# Antibody mutations against a 10 kDa chaperonin

The target is the 10 kDa chaperonin from Planctomycetota: MGTSSSNKSQIEVVEPIGSRVLIRKDEDKKITKVGIHLPDKIEIPTITGRIVSISAQVDRDEDYPIRQYDRVLFNPKHGVPVDFEGDNRLFVIPVEDVVAVFRRES

The starting antibody Fv, with each chain numbered sequentially: VH: DVQLQQSGAELVRPGASVKLSCKASGYNLKYVLEHWVKQTPVHGLEWIGAIVFYNGRTAYSQKFKGKATKTADKSSSTAYMELRSLTSEDSAVYYCTIRDLLIDYYNYWGQGTLVTVSS VL: DIVMTQSPKSMSMSVGERVTLSCKASENVGYSLSWYQQKPEQSPKLLIYGADKRHTGVPDRFTGSGSATDFTLTLSSVQAEDLADYYCGQDFDIPLTFGAGTKLELK

Structure prediction before any mutation:
Amino acid sequence: MGTSSSNKSQIEVVEPIGSRVLIRKDEDKKITKVGIHLPDKIEIPTITGRIVSISAQVDRDEDYPIRQYDRVLFNPKHGVPVDFEGDNRLFVIPVEDVVAVFRRES
Amino acid sequence: DVQLQQSGAELVRPGASVKLSCKASGYNLKYVLEHWVKQTPVHGLEWIGAIVFYNGRTAYSQKFKGKATKTADKSSSTAYMELRSLTSEDSAVYYCTIRDLLIDYYNYWGQGTLVTVSS
Amino acid sequence: DIVMTQSPKSMSMSVGERVTLSCKASENVGYSLSWYQQKPEQSPKLLIYGADKRHTGVPDRFTGSGSATDFTLTLSSVQAEDLADYYCGQDFDIPLTFGAGTKLELK
Repeated sequence: MGTSSSNKSQIEVVEPIGSRVLIRKDEDKKITKVGIHLPDKIEIPTITGRIVSISAQVDRDEDYPIRQYDRVLFNPKHGVPVDFEGDNRLFVIPVEDVVAVFRRES
Repeated sequence: DVQLQQSGAELVRPGASVKLSCKASGYNLKYVLEHWVKQTPVHGLEWIGAIVFYNGRTAYSQKFKGKATKTADKSSSTAYMELRSLTSEDSAVYYCTIRDLLIDYYNYWGQGTLVTVSS
Repeated sequence: DIVMTQSPKSMSMSVGERVTLSCKASENVGYSLSWYQQKPEQSPKLLIYGADKRHTGVPDRFTGSGSATDFTLTLSSVQAEDLADYYCGQDFDIPLTFGAGTKLELK
């Protein structure tokens, strides 16, 4: 059953549900700047990316200080990959695995 | 087809304000990041700022902080940029351009709006 | 701010020649590099995104390459309609920044 090339362009939205966010991870590169240090015995692999979408549940909760377009540091361990139009950098991530937000004052 | 229609040319006096518009059609704006870019012969292409269409969040270049204000109206699919306290340095062509956070290759530019500030 | 440096500033050529344009970033931008074409009195148009991916409708004579800080745009065989200004721009970090452009002219 081939869905590989024909119908992905018909999907107009990808919505995370529950306590989740959709992230596009940055390309694999050696320029990731990690601004947060974790406890000494825990070596969580973290990577950077950009928030594409936030579930309705996360969006309603003002205790989560993340918004669409935020650049974030996140733990990919529980991420669910989303293959959208051949894009292999999209992941649905539990919001608790978003570790930090990088912000610029505007 | 996707189309970004910008408002018409402006001839304004120093000290005035101008509000430029950029209307998108033919596309779902849920994931759209809308940017404005200034073009002059002297400085080339300069990024002014952006707005996340869906939630109204903005970011500005430090150079244009205080000069430019971006807003968006989801119901009319239109984003706006107001330039205030105009001087001759603000004379330029201003482009709106969009990127899509979900669809990585999506990028379109409006036709440009000429702003001329004359004494 | 990430500075984008393009070379050459201008280039004169004959139809059918191979052209290579350079764009260098002052910081590693990964693959977050786009190339734009701008013809006189027109807005910029996206040619290449993600350093090496052609935008819809772009002829395959346009090839982008590079990563990190060094990028090139190659036209394998220049056509008359390719005469324009070419800009690179990074969207890795804000503020977004562009090179000063390369003007491609006919001899």

All structures, and all verdicts on whether a mutation helps, harms or preserves binding, are computed rather than measured.

## Heavy-chain Y54->K and I103->R; light-chain D93->S

What follows from adding two positive charges and removing a negative one?

The design is predicted to bind far better and becomes the parent. Heavy-chain K54 (CDR-H2) forms a salt bridge with target E15, where tyrosine only grazed Q68. Heavy-chain R103 (CDR-H3) keeps isoleucine's contact with target F84 and pairs with E85. Light-chain S93 gives up a bridge to target R104. Matching the glutamates plausibly helps, though the pose also shifts.

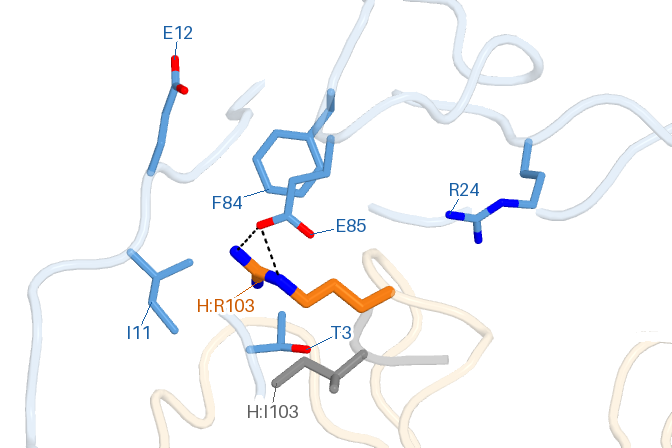
Heavy-chain I103->R near target F84 and E85, with the old side chain gray, the new one orange and target residues blue. The close-ups each come from a single predicted structure, whose polar contacts are dashed; the text goes by what most predictions agree on, which may be fewer bonds.

## Heavy-chain K30->W and R103->M; light-chain K53->Q

How does the antibody fare with these basic residues made neutral?

It scores far below the parent. No reliable complex emerges. In the parent, the three side chains pair with target E15, E85 and E27, respectively, so lost charge pairing is a likely cause.

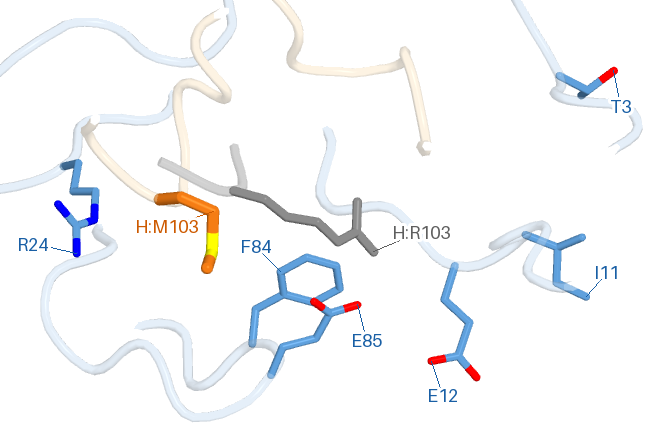
Heavy-chain R103->M beside target E12, F84 and E85.

## Heavy-chain Y106->F; light-chain E27->I, F92->I and I94->T

What happens when the changes fall mostly in the light-chain loops?

The predicted effect is strongly negative. Light-chain I27 cannot keep glutamate's salt bridge to target R104, and the smaller, polar T94 largely withdraws from target Y69. Light-chain I92 loses phenylalanine's packing against target R71, and its backbone hydrogen bond moves from R50 to R71. Heavy-chain 106 makes no lasting contact either way.

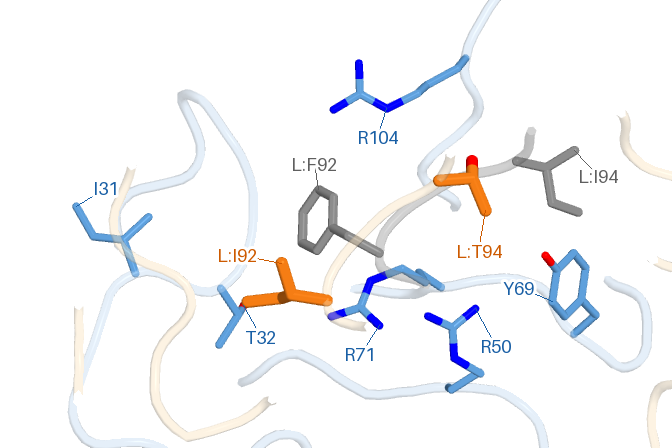
Light-chain F92->I and I94->T around target R50, Y69, R71 and R104.

## Heavy-chain Y31->I, K54->S, L101->F and R103->L

How does a less charged set of heavy-chain loops compare?

It is predicted to bind far worse. The model finds no convincing placement. The parent's bridges from heavy-chain K54 and R103 to target E15 and E85 become impossible, and its packing around target V52, through heavy-chain Y31 and L101, may suffer too.

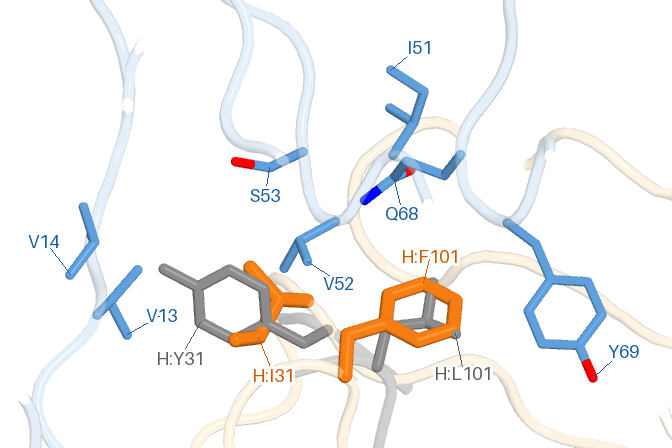
Heavy-chain Y31->I and L101->F near target V13, V52 and Y69.

## Heavy-chain Y31->R; light-chain Y31->S

What comes of replacing a tyrosine in each chain's first CDR?

This variant scores below the parent. Heavy-chain Y31 lies against target V13, V52 and S53 and hydrogen-bonds to the V14 backbone; arginine bonds to the I11 backbone instead. Light-chain S31 trades packing against target E27 and K29 for a hydrogen bond to E27. The new bonds apparently do not repay the loss of the rings.

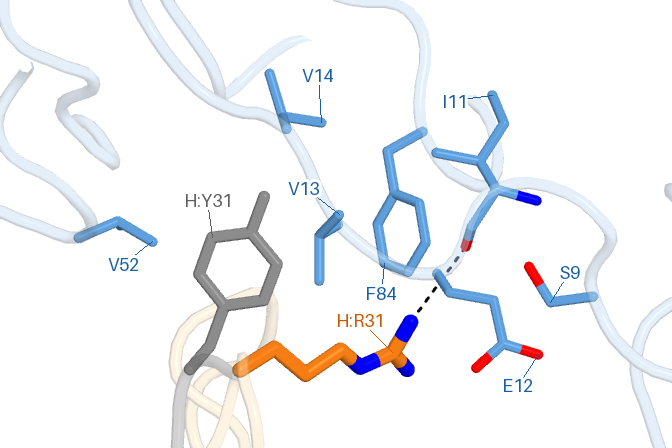
Heavy-chain Y31->R among target I11, V13, V14 and V52.

## Heavy-chain K54->S, T58->E and D104->Y

Which way do two CDR-H2 changes and a CDR-H3 tyrosine move the prediction?

The effect on predicted binding is negative. Heavy-chain S54 loses the bridge to target E15, while position 58 stays out of steady contact. Heavy-chain Y104 still rests against target R24, but lacks aspartate's bridges to R24 and R89, as well as its unfavorable closeness to D87. Either lost pairing could contribute.

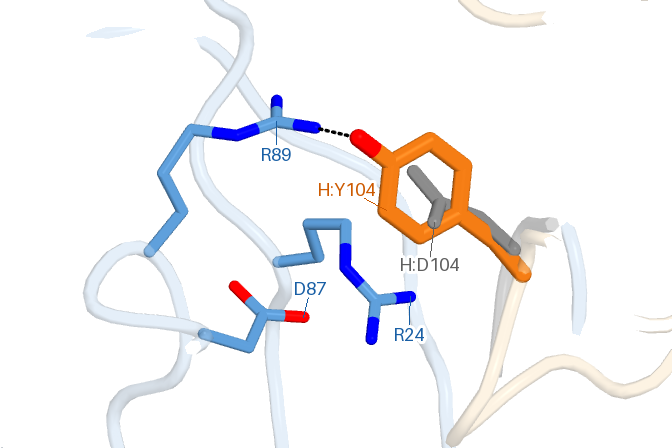
Heavy-chain D104->Y beside target R24, D87 and R89.

## Heavy-chain Y31->H and R99->Q

What do smaller polar side chains do in CDR-H1 and CDR-H3?

The pair is predicted to bind better and is carried forward. Heavy-chain H31 gives up target V52 and S53, but retains the V13 contact and V14 backbone bond and adds a hydrogen bond to E15. Heavy-chain Q99 lies against target Y69 and hydrogen-bonds to it, whereas arginine hardly reached it. Heavy-chain N28 and R103 also gain bonds to target E12. Both replacements seem to fit their polar partners better.

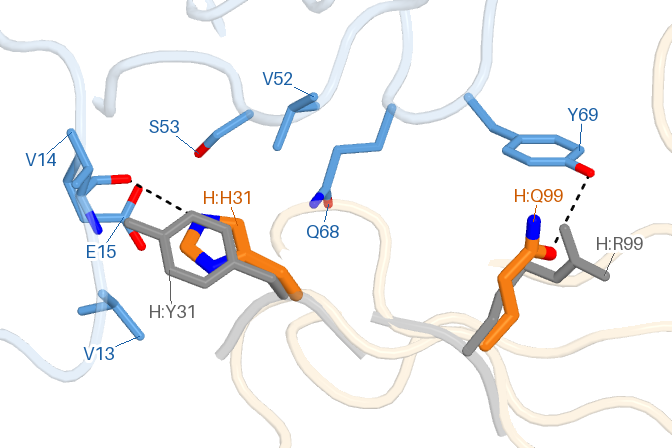
Heavy-chain Y31->H and R99->Q with target V13, V14, E15 and Y69.

## Heavy-chain L102->D, D104->Y and Y105->F

What results from redistributing polar groups along CDR-H3?

The design scores far below the parent. Heavy-chain L102 nestles among target V13, V52 and F84; aspartate loses the valines and brings a charge to a greasy patch, which is probably costly. Heavy-chain Y104 again lacks the arginine bridges, and F105 has no hydroxyl to bond with target E85.

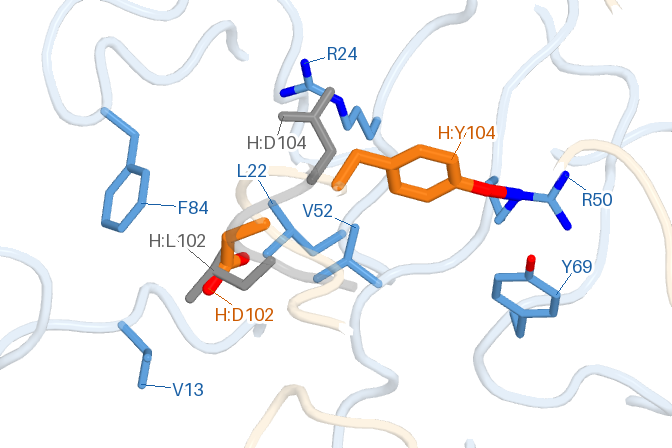
Heavy-chain L102->D and D104->Y near target V13, R24, V52 and F84.

## Heavy-chain V52->T and D104->N; light-chain F92->Y

How do three conservative mutations fare?

Together they are predicted to bind worse. Heavy-chain T52 sits closer to target Q68, and light-chain Y92 preserves the contacts with target R50 and R71. Heavy-chain N104 still touches target R24 but forms no salt bridges. Heavy-chain H31, R103 and Y105 lose hydrogen bonds while K54 and N55 gain some, leaving no clear single cause.

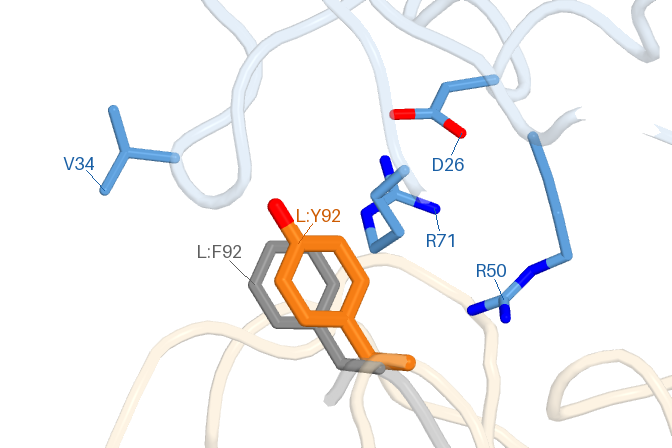
Light-chain F92->Y next to target R50 and R71.

## Heavy-chain K30->H and L102->W; light-chain K53->R

What happens with tryptophan in CDR-H3 and two lysines exchanged?

The predicted effect is large and negative. Heavy-chain W102 reaches target V14, L22, V82 and L90 but leaves V13 and V52, and neighboring L101 loses its backbone bond to target R24, suggesting that the bulk displaces the loop. Heavy-chain H30 replaces the bridge to target E15 with a hydrogen bond. Light-chain R53 stays paired with target E27 but approaches the like-charged K29.

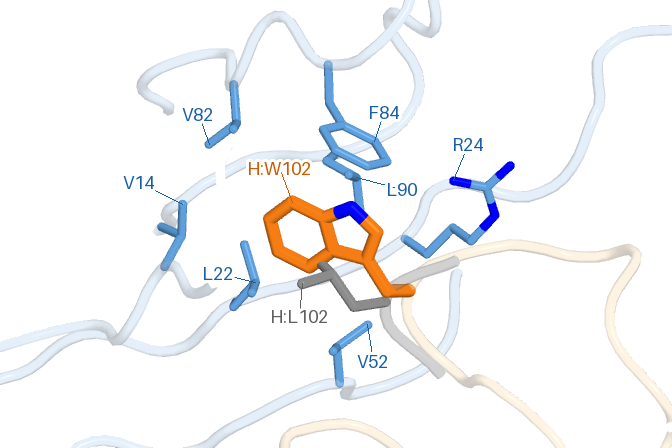
Heavy-chain L102->W among target V14, L22, V82, F84 and L90.

## Heavy-chain N28->S, K30->G, R57->S and L102->F

What is the balance when three side chains shrink and one grows?

The variant scores below the parent. Heavy-chain F102 keeps leucine's contacts and adds target V14, L22 and L90. However, heavy-chain S28, G30 and S57 give up polar links to target E12, E15 and D59, respectively. Any benefit of the wider packing fails to compensate.

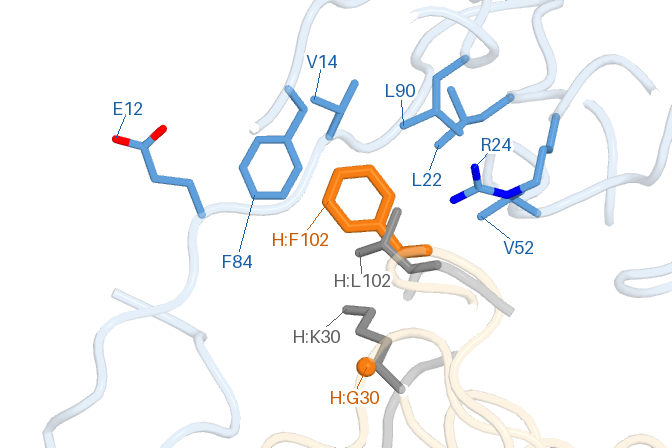
Heavy-chain L102->F and K30->G, shown with target E12, V14, L22, F84 and L90.

## Heavy-chain H31->Y, L33->I, Q99->R and R103->I

What if three starting residues return alongside an isoleucine in CDR-H1?

Predicted binding is far worse. Heavy-chain I103 only brushes target F84 and R24, losing arginine's links to E85 and E12, and heavy-chain R99 disengages from target Y69. Heavy-chain Y31 keeps histidine's hydrogen bonds, and I33 meets target Y69 as leucine does, so positions 99 and 103 are the likelier causes.

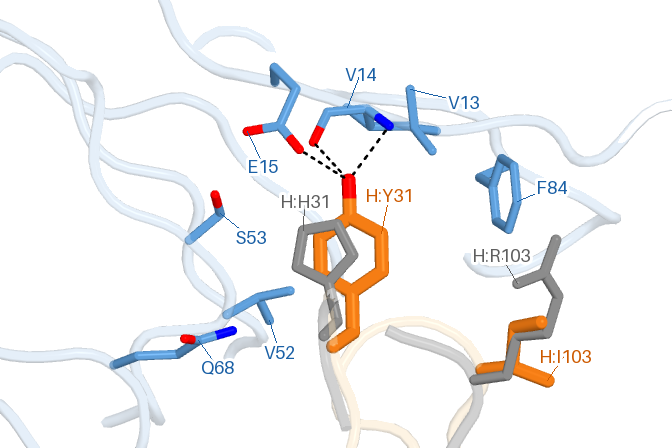
Heavy-chain H31->Y and R103->I with target V13, E15, V52 and F84.

## Heavy-chain L33->P, V52->I and L102->F

What do three exchanges among nonpolar residues bring?

The design scores far below the parent. Heavy-chain F102 again spreads across the hydrophobic patch, I52 meets target Q68, and P33 stays against target Y69. Yet heavy-chain N28 and H31 lose their hydrogen bonds to target E12, V14 and E15. Proline may distort CDR-H1, or phenylalanine may shift the fit.

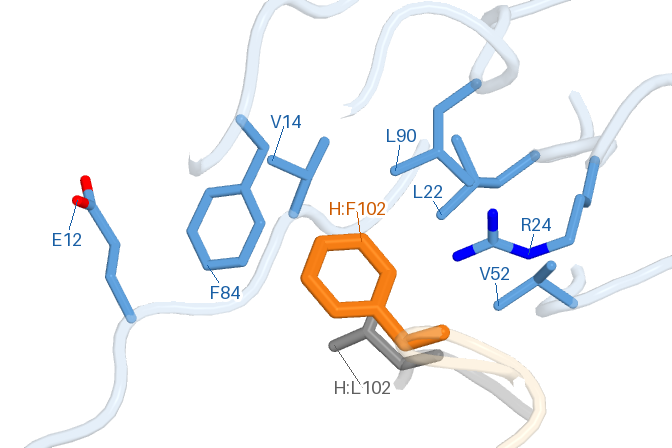
Heavy-chain L102->F amid target V14, L22, V52, F84 and L90.

## Heavy-chain L33->I, R57->H and D104->L; light-chain S32->Y

What follows from removing two charges and enlarging a CDR-L1 residue?

This design is predicted to bind better and becomes the parent. Light-chain Y32 lies against target D26 and R50 and hydrogen-bonds to D26, where serine had no steady partner. Heavy-chain I33 keeps target Y69, H57 exchanges a bridge to target D59 for contact with R67, and L104 leans on target R24. The tyrosine may drive the gain, though it is never tested alone. Salt bridges from heavy-chain 104 and K30 both disappear, so neither seems essential.

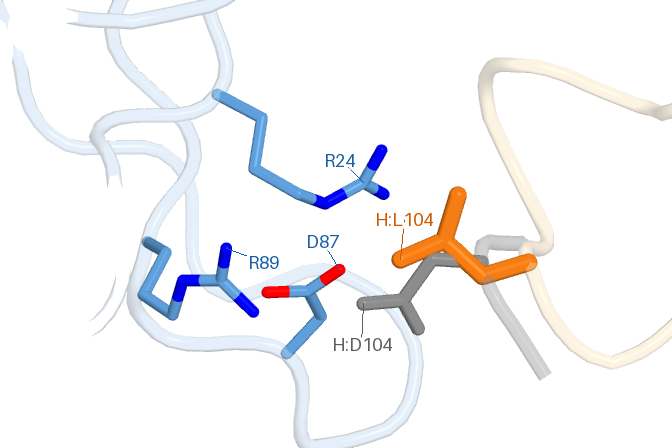
Heavy-chain D104->L by target R24, D87 and R89.

## Heavy-chain N55->F, L101->M and Y105->W; light-chain F92->I

How does the interface respond to these hydrophobic replacements?

Predicted binding is about unchanged, and the parent stays. Heavy-chain F55 trades a hydrogen bond to target D59 for packing against I54, A56 and D59, while W105 loses the bond to target E85. Heavy-chain M101 and light-chain I92 reproduce their predecessors' contacts, suggesting that I92 alone does not explain the earlier light-chain setback.

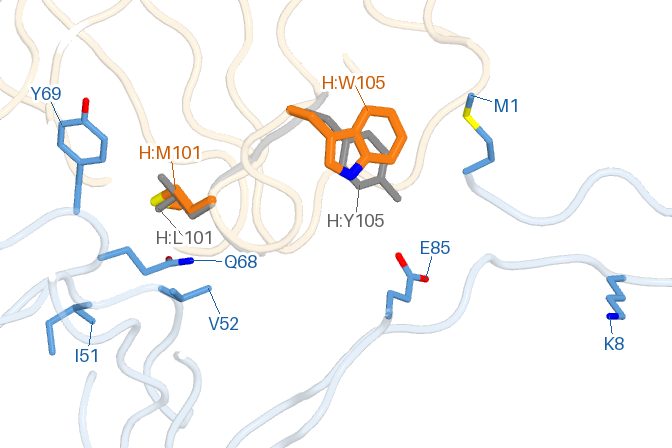
Heavy-chain L101->M and Y105->W with target V52, Q68, Y69 and E85.

## What this target wants from a binder

The best design, predicted to bind far better than the start, carries heavy-chain Y31->H, L33->I, Y54->K, R57->H, R99->Q, I103->R and D104->L, plus light-chain S32->Y and D93->S.

Its sequence is: VH: DVQLQQSGAELVRPGASVKLSCKASGYNLKHVIEHWVKQTPVHGLEWIGAIVFKNGHTAYSQKFKGKATKTADKSSSTAYMELRSLTSEDSAVYYCTIQDLLRLYYNYWGQGTLVTVSS VL: DIVMTQSPKSMSMSVGERVTLSCKASENVGYYLSWYQQKPEQSPKLLIYGADKRHTGVPDRFTGSGSATDFTLTLSSVQAEDLADYYCGQDFSIPLTFGAGTKLELK

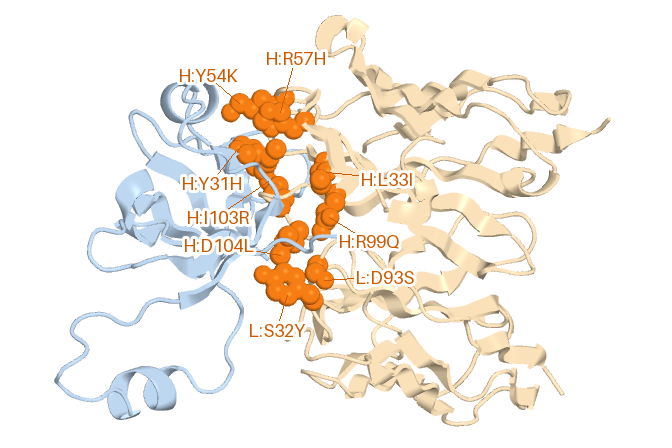
The final complex, with the target pale blue, the antibody pale orange and side chains that differ from the start as orange spheres.

Because every step combines mutations, preferences at single positions are inferences. The predictions favor positive side chains facing the target's glutamates: heavy-chain K54 at E15, heavy-chain R103 at E85 and light-chain K53 at E27. They also favor moderate nonpolar residues in CDR-H3, with L102 against target V13, V52 and F84, and L101, or methionine, against target V52, Q68 and Y69. Both backbones bond to target R24.

Around this core, the preferred side chains combine packing with hydrogen bonding: heavy-chain H31 at target V13 to E15, heavy-chain Q99 at Y69 and light-chain Y32 at D26 and R50. Heavy-chain 104 accepts leucine despite the nearby target arginines.

The predictions argue against neutralizing heavy-chain 54 or 103, putting a charge or a large ring at heavy-chain 102, or stripping polar contacts from CDR-H1. Touching more of the target does not by itself improve predicted binding.